# Nanobody design against ribosomal protein uL29

An isoleucine set among arginines and lysines marks this site on large ribosomal subunit protein uL29 from the FCB group, a helical surface where greasy patches lie beside positive charge. All structures and binding effects here are computed, and only experiments could confirm them.

Target sequence: MKPHEIRELSDEEIRKRIQELKENLANLKFQAAIGGQVQNPVQVRYIRKDIARMKTILRIRELQAKQPSKSIEESKQ

Starting nanobody sequence: EVQLLESGGGLVQPGGSLRLSCAASGRTSIIVYMAWFRQAPGKERELVSEIFFDGNIYYADSVKGRFTISRDNSKNTLYLQMNSLKPEDTAVYYCNAEVILDYDPYEYWGQGTLVTVSS

Structure prediction before any mutation:
């Protein structure tokens, strides 16, 4: 997904995309586990990267939305 | 911006162990993942292991069972515990981090730390 496309998505849309990617990843792992067609191992890594990028964007948006009076060193989730 | 500083390289005998450290500083909240790469003389740089912010881990087949990647979130420090070292593990090891700046991914690299496995 191109960076500018992610910029246009709401937090809810990003969370939906993350869930879709997690389902794709689970399917790829299941196919490999049952001895089916060996999927491209690089594809699994790319899906993990996309999920991680989207999670980071959500966290950055959350930090930017917080009041300046709250210290940013406490990011608990 | 993010700065990466590696340490822990050195000379060890085959079968020995080393622990590499990479301290990340600056705007560490924008880090997507961190990784170790290595480059042996005359060869291309290769991925050794990576750890994502959500805790997922990947190892290259050549190091599985011997190397362990970990991250201390409180210190923003990446570690690579290298056990059962072999001469073919000899390389410069680089710390790598991907960050997001204005929705674009960027990579940062450390200076590298030399690991030599030889008698």
């Amino acid at each position: 997904m191109k960076p500018h496309e992610i910029r246009e998505l709401s937090d809810e849309e990003i969370r939906k995309r993350i869930q879709e990617l997690k389902e794709n990843l689970a399917n790829l792992k299941f196919q490999a586990a049952i001895g089916g067609q060996v999927q491209n191992p690089v594809q699994v890594r790319y899906i993990r990267k996309d999920i991680a990028r989207m999670k980071t964007i959500l966290r950055i948006r959350e930090l930017q939305a917080k009041q300046p009076s709250k210290s940013i060193e406490e990011s608990k989730q | 911006e993010v700065q990466l500083l590696e340490s822990g390289g050195g000379l060890v005998q085959p079968g020995g162990s080393l622990r590499l450290s990479c301290a990340a500083s600056g705007r560490t909240s924008i880090i997507v993942y961190m990784a170790w790469f290595r480059q042996a003389p005359g060869k291309e740089r290769e991925l050794v292991s990576e750890i994502f912010f959500d805790g997922n881990i990947y190892y290259a087949d050549s190091v599985k069972g011997r190397f362990t990647i970990s991250r201390d979130n409180s210190k923003n420090t990446l570690y690579l515990q290298m056990n059962s070292l072999k001469p073919e593990d000899t390389a410069v090891y680089y710390c790598n981090a991907e960050v997001i700046l204005d929705y674009d991914p960027y990579e940062y690299w450390g200076q590298g730390t030399l690991v030599t496995v030889s008698s």

Numbering runs sequentially along each chain, without an antibody numbering scheme. The isoleucine is target Ile60, initially touched by binder Ile30 and Ile100. Binder Val32 rests on the same helix, CDR2 reaches toward target Arg45 and Arg48, and binder Tyr103 lies against target Pro3, Ile6, Arg7, Ile57 and Arg61. Mutations are always in the binder, each set made on the best design so far.

Trial 1. Changing isoleucine 30 to phenylalanine in CDR1 and leucine 101 to arginine in CDR3 leaves predicted affinity about the same. The ring extends from target Ile60 to Thr56 and Leu63, while neither residue at 101 makes a lasting contact. Binder Ser29 loses a hydrogen bond and Asp102 a salt bridge, perhaps offsetting the wider packing. The starting design stays.

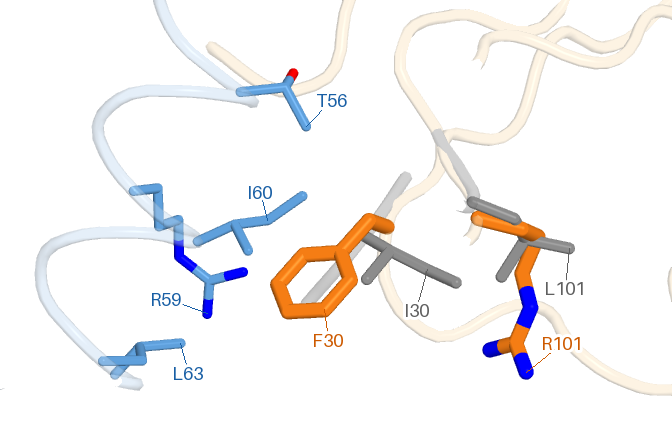
Ile30Phe and Leu101Arg near target Thr56, Arg59, Ile60 and Leu63, with old side chains gray, new ones orange and target residues blue. In every panel, a dashed line is a polar contact in that particular model; the discussion ignores those that don't recur across predictions.

Trial 2. With isoleucine 30 to phenylalanine, plus phenylalanine 53 to histidine and aspartate 54 to proline in CDR2, predicted affinity increases. Phe30 covers target Arg59, Ile60, Leu63 and Ile72, a largely nonpolar patch suited to a ring. Position 53 trades target Arg59 for Lys55 and Thr56, while Pro54, like the aspartate, only grazes target Lys55. All three are carried forward.

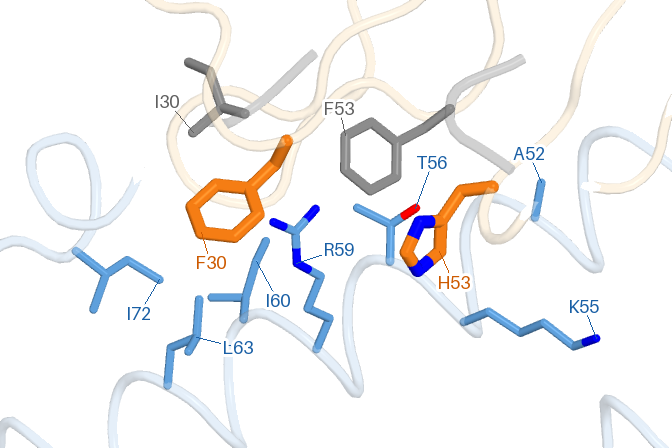
Ile30Phe and Phe53His with target Lys55, Thr56, Arg59, Ile60, Leu63 and Ile72.

Trial 3. Reverting phenylalanine 30 to isoleucine and histidine 53 to phenylalanine has a negative predicted effect. Ile30 reaches only target Ile60, and Phe53 merely brushes target Ala52 and Thr56. Since Pro54 is still present, at least one of its two companions appears to matter, and both stay.

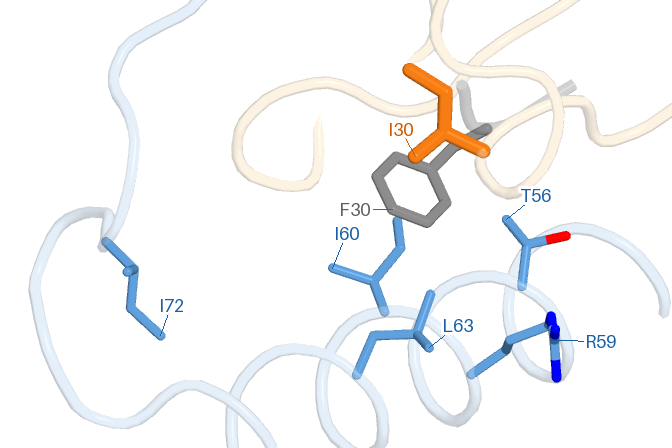
Phe30Ile with target Thr56, Arg59, Ile60, Leu63 and Ile72.

Trial 4. Valine 32 to glutamate in CDR1, with aspartate 104 to glutamine in CDR3, comes out far behind in the prediction. No reliable binding arrangement emerges. Val32 had nestled against target Ala52, Arg53 and Thr56, whereas Asp104 had no stable contact. Despite the basic surroundings, that spot may be too tight for a longer, charged side chain.

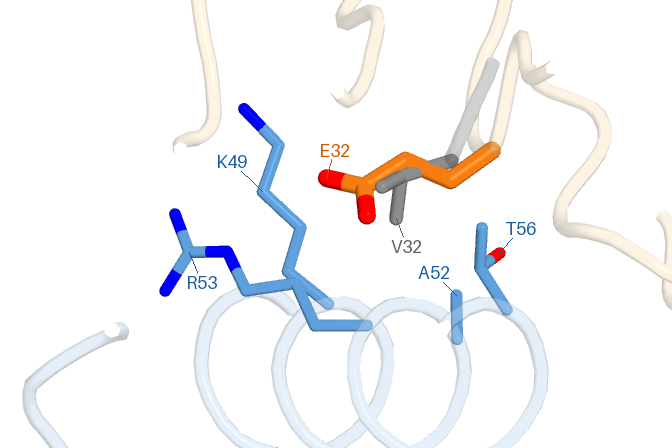
Val32Glu with target Lys49, Ala52, Arg53 and Thr56.

Trial 5. Predicted affinity increases with isoleucine 100 to methionine and leucine 101 to arginine, both in CDR3. Ile100 touched target Thr56 and Ile60; methionine adds Arg53 and Ile57, plausibly because its flexible, unbranched chain can follow the helix surface. Arg101 only skims target Glu73, so methionine is the likelier contributor, though it is not tested alone. Both are kept.

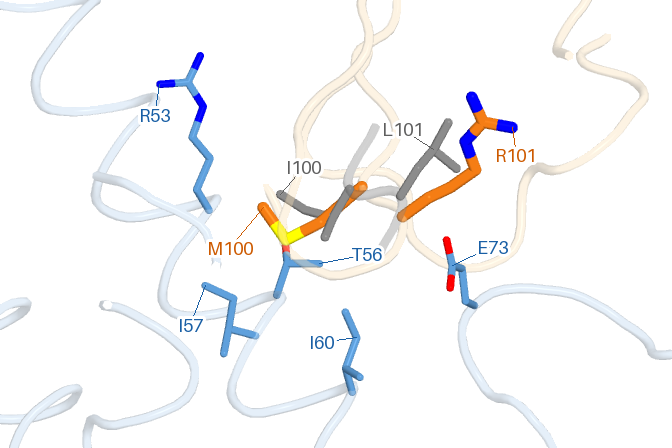
Ile100Met and Leu101Arg with target Arg53, Thr56, Ile57, Ile60 and Glu73.

Trial 6. Phenylalanine 52 to arginine in CDR2 and tyrosine 103 to arginine in CDR3 together decrease predicted affinity sharply. The complex cannot be modelled with confidence. Phe52 had lain across target Arg48, Lys49 and Ala52, and Tyr103 had contacted target Ile6, Arg7 and Ile57 while hydrogen bonding to Arg61. Replacing both rings with positive charges probably sacrifices packing and invites repulsion.

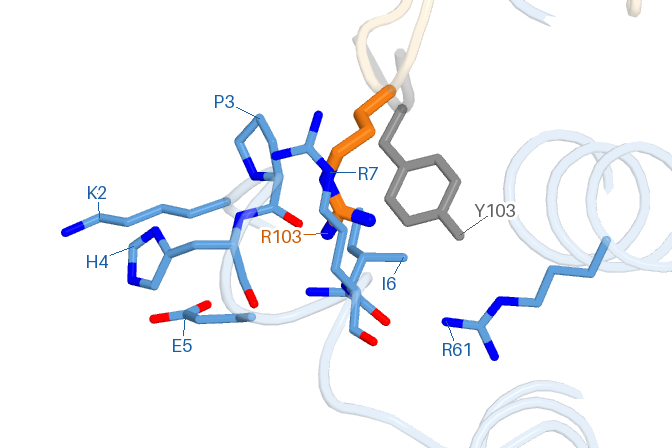
Tyr103Arg laid onto the earlier design's pose, near target Pro3, Ile6, Arg7 and Arg61.

Trial 7. For glutamate 50 to glutamine and proline 54 to asparagine, both in CDR2, the predicted effect is strongly negative. The binder finds no dependable placement. Glutamine cannot reproduce Glu50's salt bridge to target Arg45, and asparagine replaces a rigid proline that had come to rest on target Lys55. Either loss could be responsible.

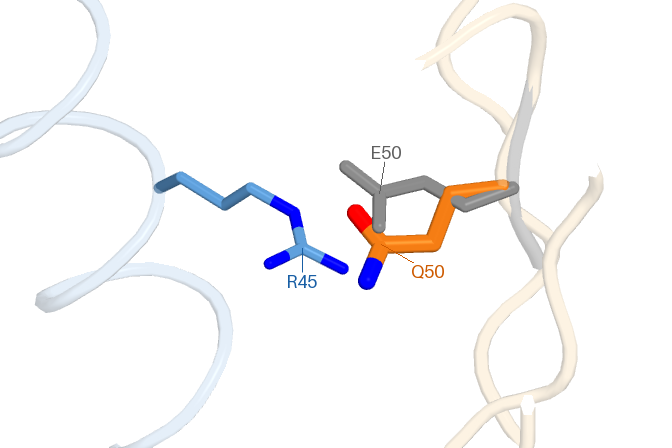
Glu50Gln laid onto the earlier design's pose, beside target Arg45.

Trial 8. Changing phenylalanine 30 to aspartate and valine 32 to glutamine puts the design far behind in the prediction. Its position on the target becomes uncertain. These CDR1 residues had covered target Ile60, Leu63 and Ile72, and target Ala52, Arg53 and Thr56, respectively. Polar groups would likely shed water there with little compensation.

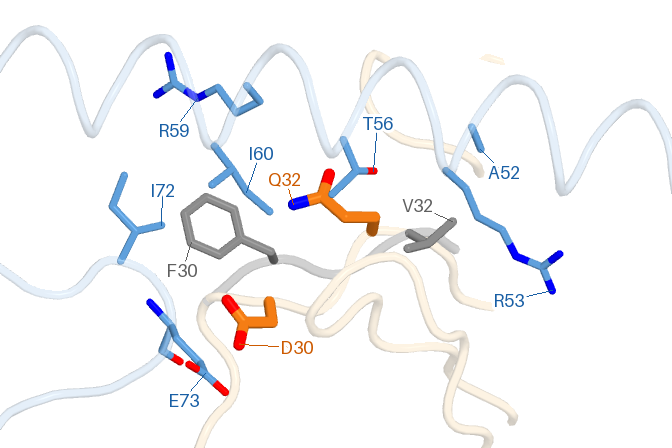
Val32Gln and Phe30Asp laid onto the earlier design's pose, near target Ala52, Arg53, Thr56, Ile60 and Ile72.

Trial 9. With asparagine 56 to tyrosine in CDR2 and aspartate 102 to tyrosine in CDR3, predicted affinity decreases. Tyr56 gains contact with target Arg48, but binder Tyr58 loses its own. Asp102 had held target Arg7 by a salt bridge and a backbone hydrogen bond, while Tyr102 just brushes target Ile60. That loss may outweigh removing an acid from beside target Glu73.

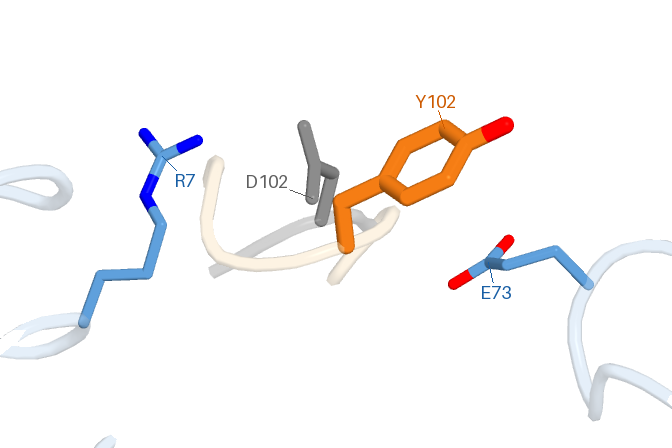
Asp102Tyr with target Arg7 and Glu73.

Trial 10. Alanine 35 to serine in CDR1, with phenylalanine 52 to proline, produces a large decrease in predicted affinity. Position 35 hardly touches target Arg45 either way. Proline gives up the ring's packing on target Arg48 and Lys49, and neighboring binder His53 leaves target Lys55 and Thr56, suggesting that Phe52 helps seat the loop.

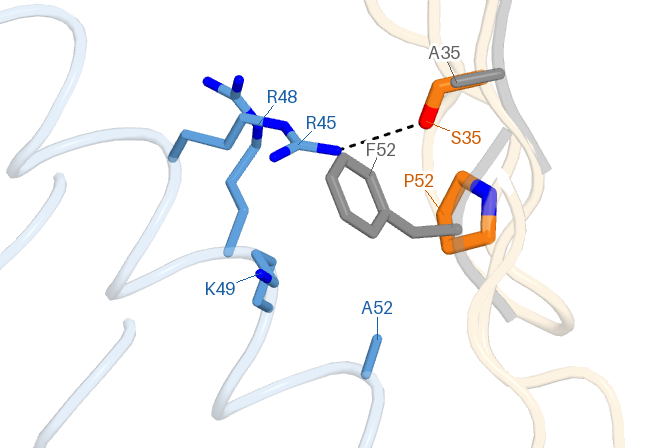
Phe52Pro and Ala35Ser with target Arg45, Arg48, Lys49 and Ala52.

Trial 11. The predicted effect of phenylalanine 30 to asparagine, with proline 105 to asparagine in CDR3, is strongly negative. No trustworthy complex results. A small amide seems poor cover for target Ile60, Leu63 and Ile72. Pro105 only grazed target Arg53, but losing its rigidity could also unsettle CDR3.

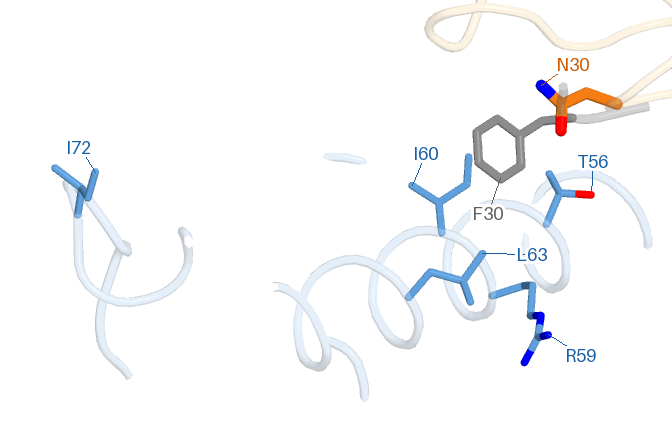
Phe30Asn with target Thr56, Arg59, Ile60, Leu63 and Ile72.

Trial 12. Phenylalanine 30 to tyrosine and alanine 35 to methionine come out far behind in the prediction. Tyr30 keeps target Ile60 but loses Leu63 and Ile72, and binder His53 loses its packing on the helix. Met35 still scarcely reaches target Arg45. The added hydroxyl may suit the greasy patch poorly, or methionine's bulk may disturb the binder itself.

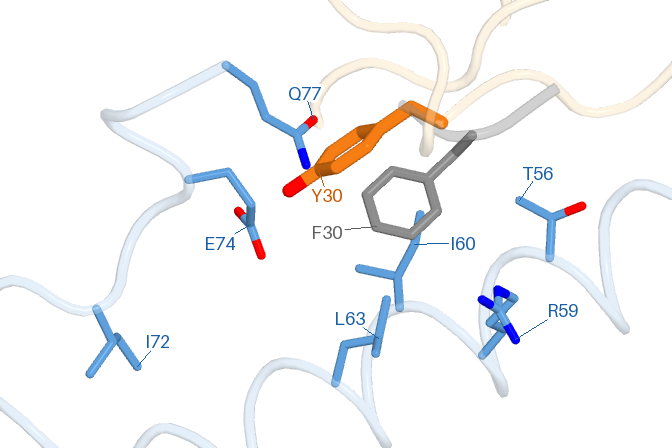
Phe30Tyr near target Thr56, Arg59, Ile60, Leu63 and Ile72.

Trial 13. Predicted affinity decreases steeply with phenylalanine 30 to isoleucine, valine 32 to isoleucine and proline 54 to aspartate. The model yields no credible placement. The mutations shrink the group covering target Ile60 and Leu63, enlarge the one against target Ala52 and Thr56, and remove the proline on target Lys55. Their shares cannot be separated.

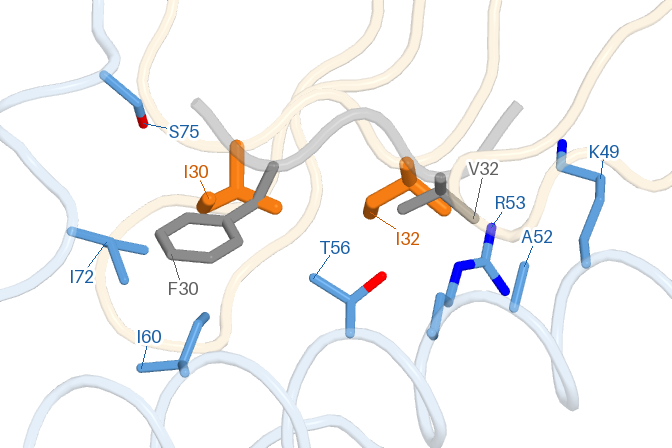
Phe30Ile and Val32Ile near target Ala52, Arg53, Thr56, Ile60 and Ile72.

Trial 14. Changing phenylalanine 52 to valine, and asparagine 96 to glutamine in CDR3, has a large negative predicted effect. Valine retains target Arg48 and Lys49 but loses Ala52, and position 96 loses a marginal touch on target Arg45. Binder Val32 and His53 both slip off target Thr56, hinting that a smaller hydrophobic group at 52 cannot keep its neighbors aligned.

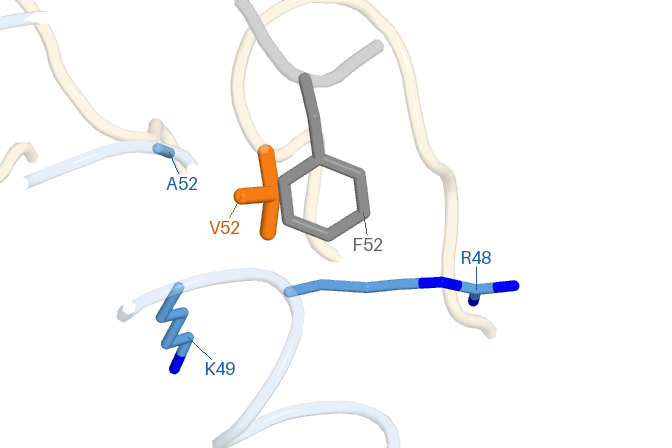
Phe52Val with target Arg48, Lys49 and Ala52.

Trial 15. Tyrosine 33 to serine in CDR1, with aspartate 104 to glutamine, comes out ahead in the prediction. Ser33 hydrogen bonds to target Lys49, where the tyrosine had packed, and binder Glu50 and Glu98 both gain salt bridges to that lysine. Removing the ring may give the acids access. Gln104 also settles onto target Pro3, so credit is uncertain. Both are carried forward, and glutamine's acceptance here points to Glu32 as the likelier problem in trial 4.

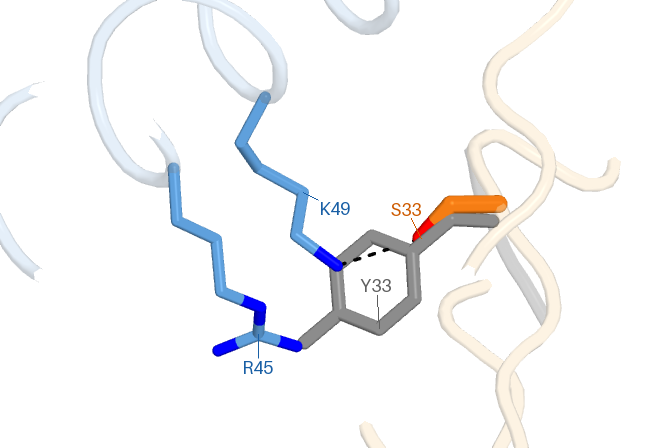
Tyr33Ser with target Arg45 and Lys49.

Trial 16. With valine 32 to isoleucine and methionine 100 to phenylalanine, predicted affinity decreases greatly. Ile32 touches the same target residues as valine. Phe100 keeps target Thr56, Ile57 and Ile60 but loses Arg53, and binder Asp102 loses its salt bridge to target Arg7. These modest changes do not fully explain the drop; crowding is a possibility.

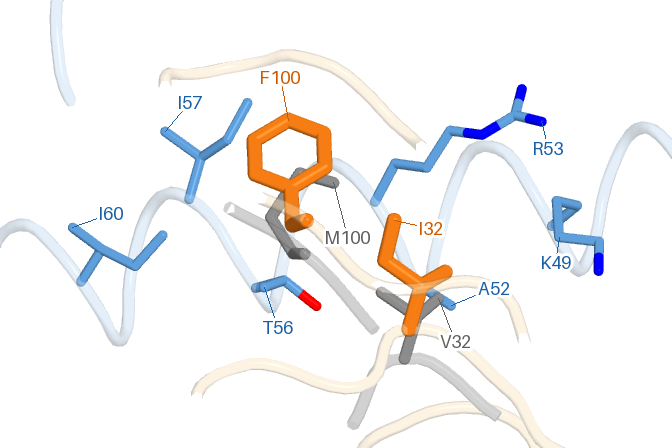
Met100Phe and Val32Ile near target Ala52, Arg53, Thr56, Ile57 and Ile60.

Trial 17. Serine 33 to glycine and glutamate 50 to tyrosine leave the design far behind in the prediction. No convincing bound arrangement remains. The pair removes a hydrogen bond to target Lys49 and salt bridges to target Arg45 and Lys49, probably dismantling the polar network at this end of the site.

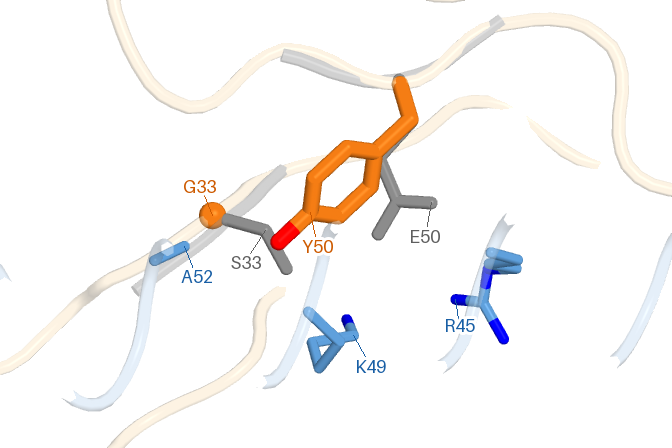
Glu50Tyr and Ser33Gly laid onto the earlier design's pose, near target Arg45, Lys49 and Ala52.

Trial 18. The predicted effect is negative for phenylalanine 30 to proline, arginine 101 to asparagine and tyrosine 103 to leucine. Pro30 keeps target Ile60 and swaps Leu63 for Thr56, while position 101 still has no lasting partner. Leu103 keeps target Arg7 and Ile57 and adds Ile60, but loses Pro3, Ile6 and the hydrogen bond to Arg61. Nonpolar substitutes seem to preserve the binding arrangement with less reach.

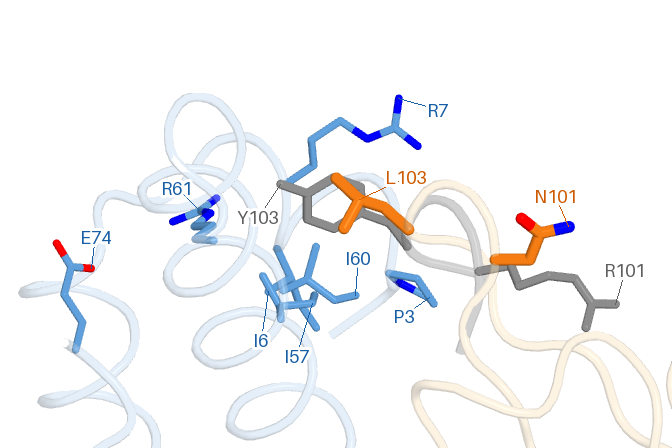
Tyr103Leu and Arg101Asn near target Pro3, Ile6, Arg7, Ile57, Ile60 and Arg61.

Trial 19. Phenylalanine 30 to leucine, isoleucine 31 to valine and tyrosine 103 to leucine decrease predicted affinity. Leu30 contacts target Thr56, Arg59 and Ile60 but misses Leu63, and position 31 in CDR1 stays marginal at target Thr56. Leu103 again lacks tyrosine's reach and hydroxyl, and binder Asp102 again loses its salt bridge to target Arg7, suggesting that the ring helps position this loop.

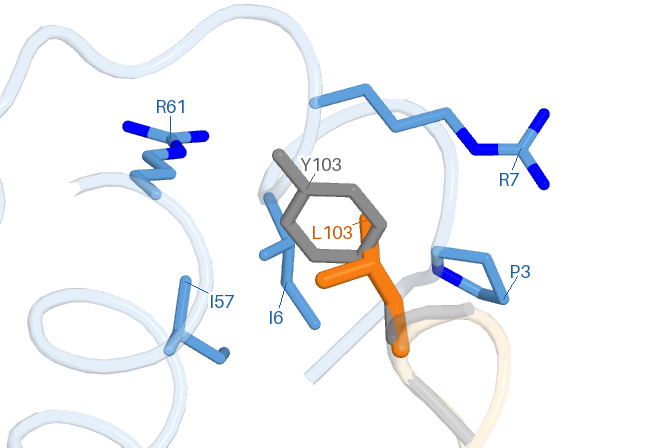
Tyr103Leu with target Pro3, Ile6, Arg7, Ile57 and Arg61.

The best design overall comes from trial 15 and carries Phe30, Ser33, His53, Pro54, Met100, Arg101 and Gln104. It comes out far ahead of the start in the prediction, with a moderately confident modelled interface.

Final nanobody sequence: EVQLLESGGGLVQPGGSLRLSCAASGRTSFIVSMAWFRQAPGKERELVSEIFHPGNIYYADSVKGRFTISRDNSKNTLYLQMNSLKPEDTAVYYCNAEVMRDYQPYEYWGQGTLVTVSS

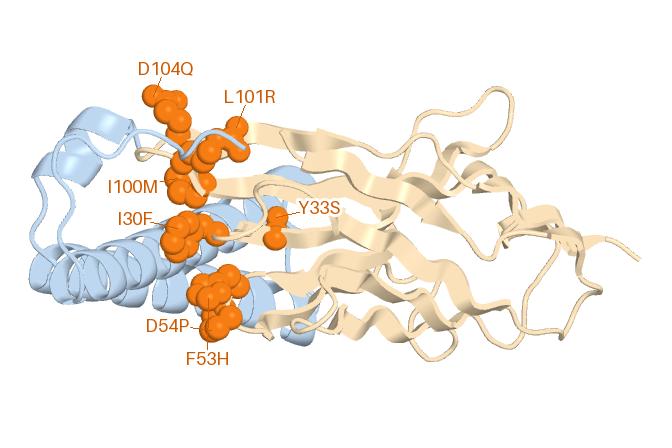
The whole final complex, with the target pale blue, the binder pale orange and side chains that differ from the start as orange spheres.

The predictions favor well-fitted packing along the target's helices, flanked by acids, although no mutation is tested alone. On the binder, that means phenylalanine at 30 over target Ile60 and Leu63, compact valine at 32 against target Ala52 and Thr56, and flexible methionine at 100 reaching target Arg53 and Ile57. Phe52 should cover target Arg48 and Lys49, with His53 and Pro54 beside target Lys55. Tyr103 supplies both a ring for target Pro3 and Ile6 and a hydrogen bond to target Arg61.

For the target's positive charges, the predictions favor binder Glu50 at Arg45 and Lys49, Glu98 at Lys49 and Arg53, and Asp102 at Arg7, with a small polar residue at 33 beside Lys49. They argue against polar groups at 30, anything larger than valine at 32, a bulky ring at 100, replacing the rings at 52 and 103, and removing the acids at 50 and 102.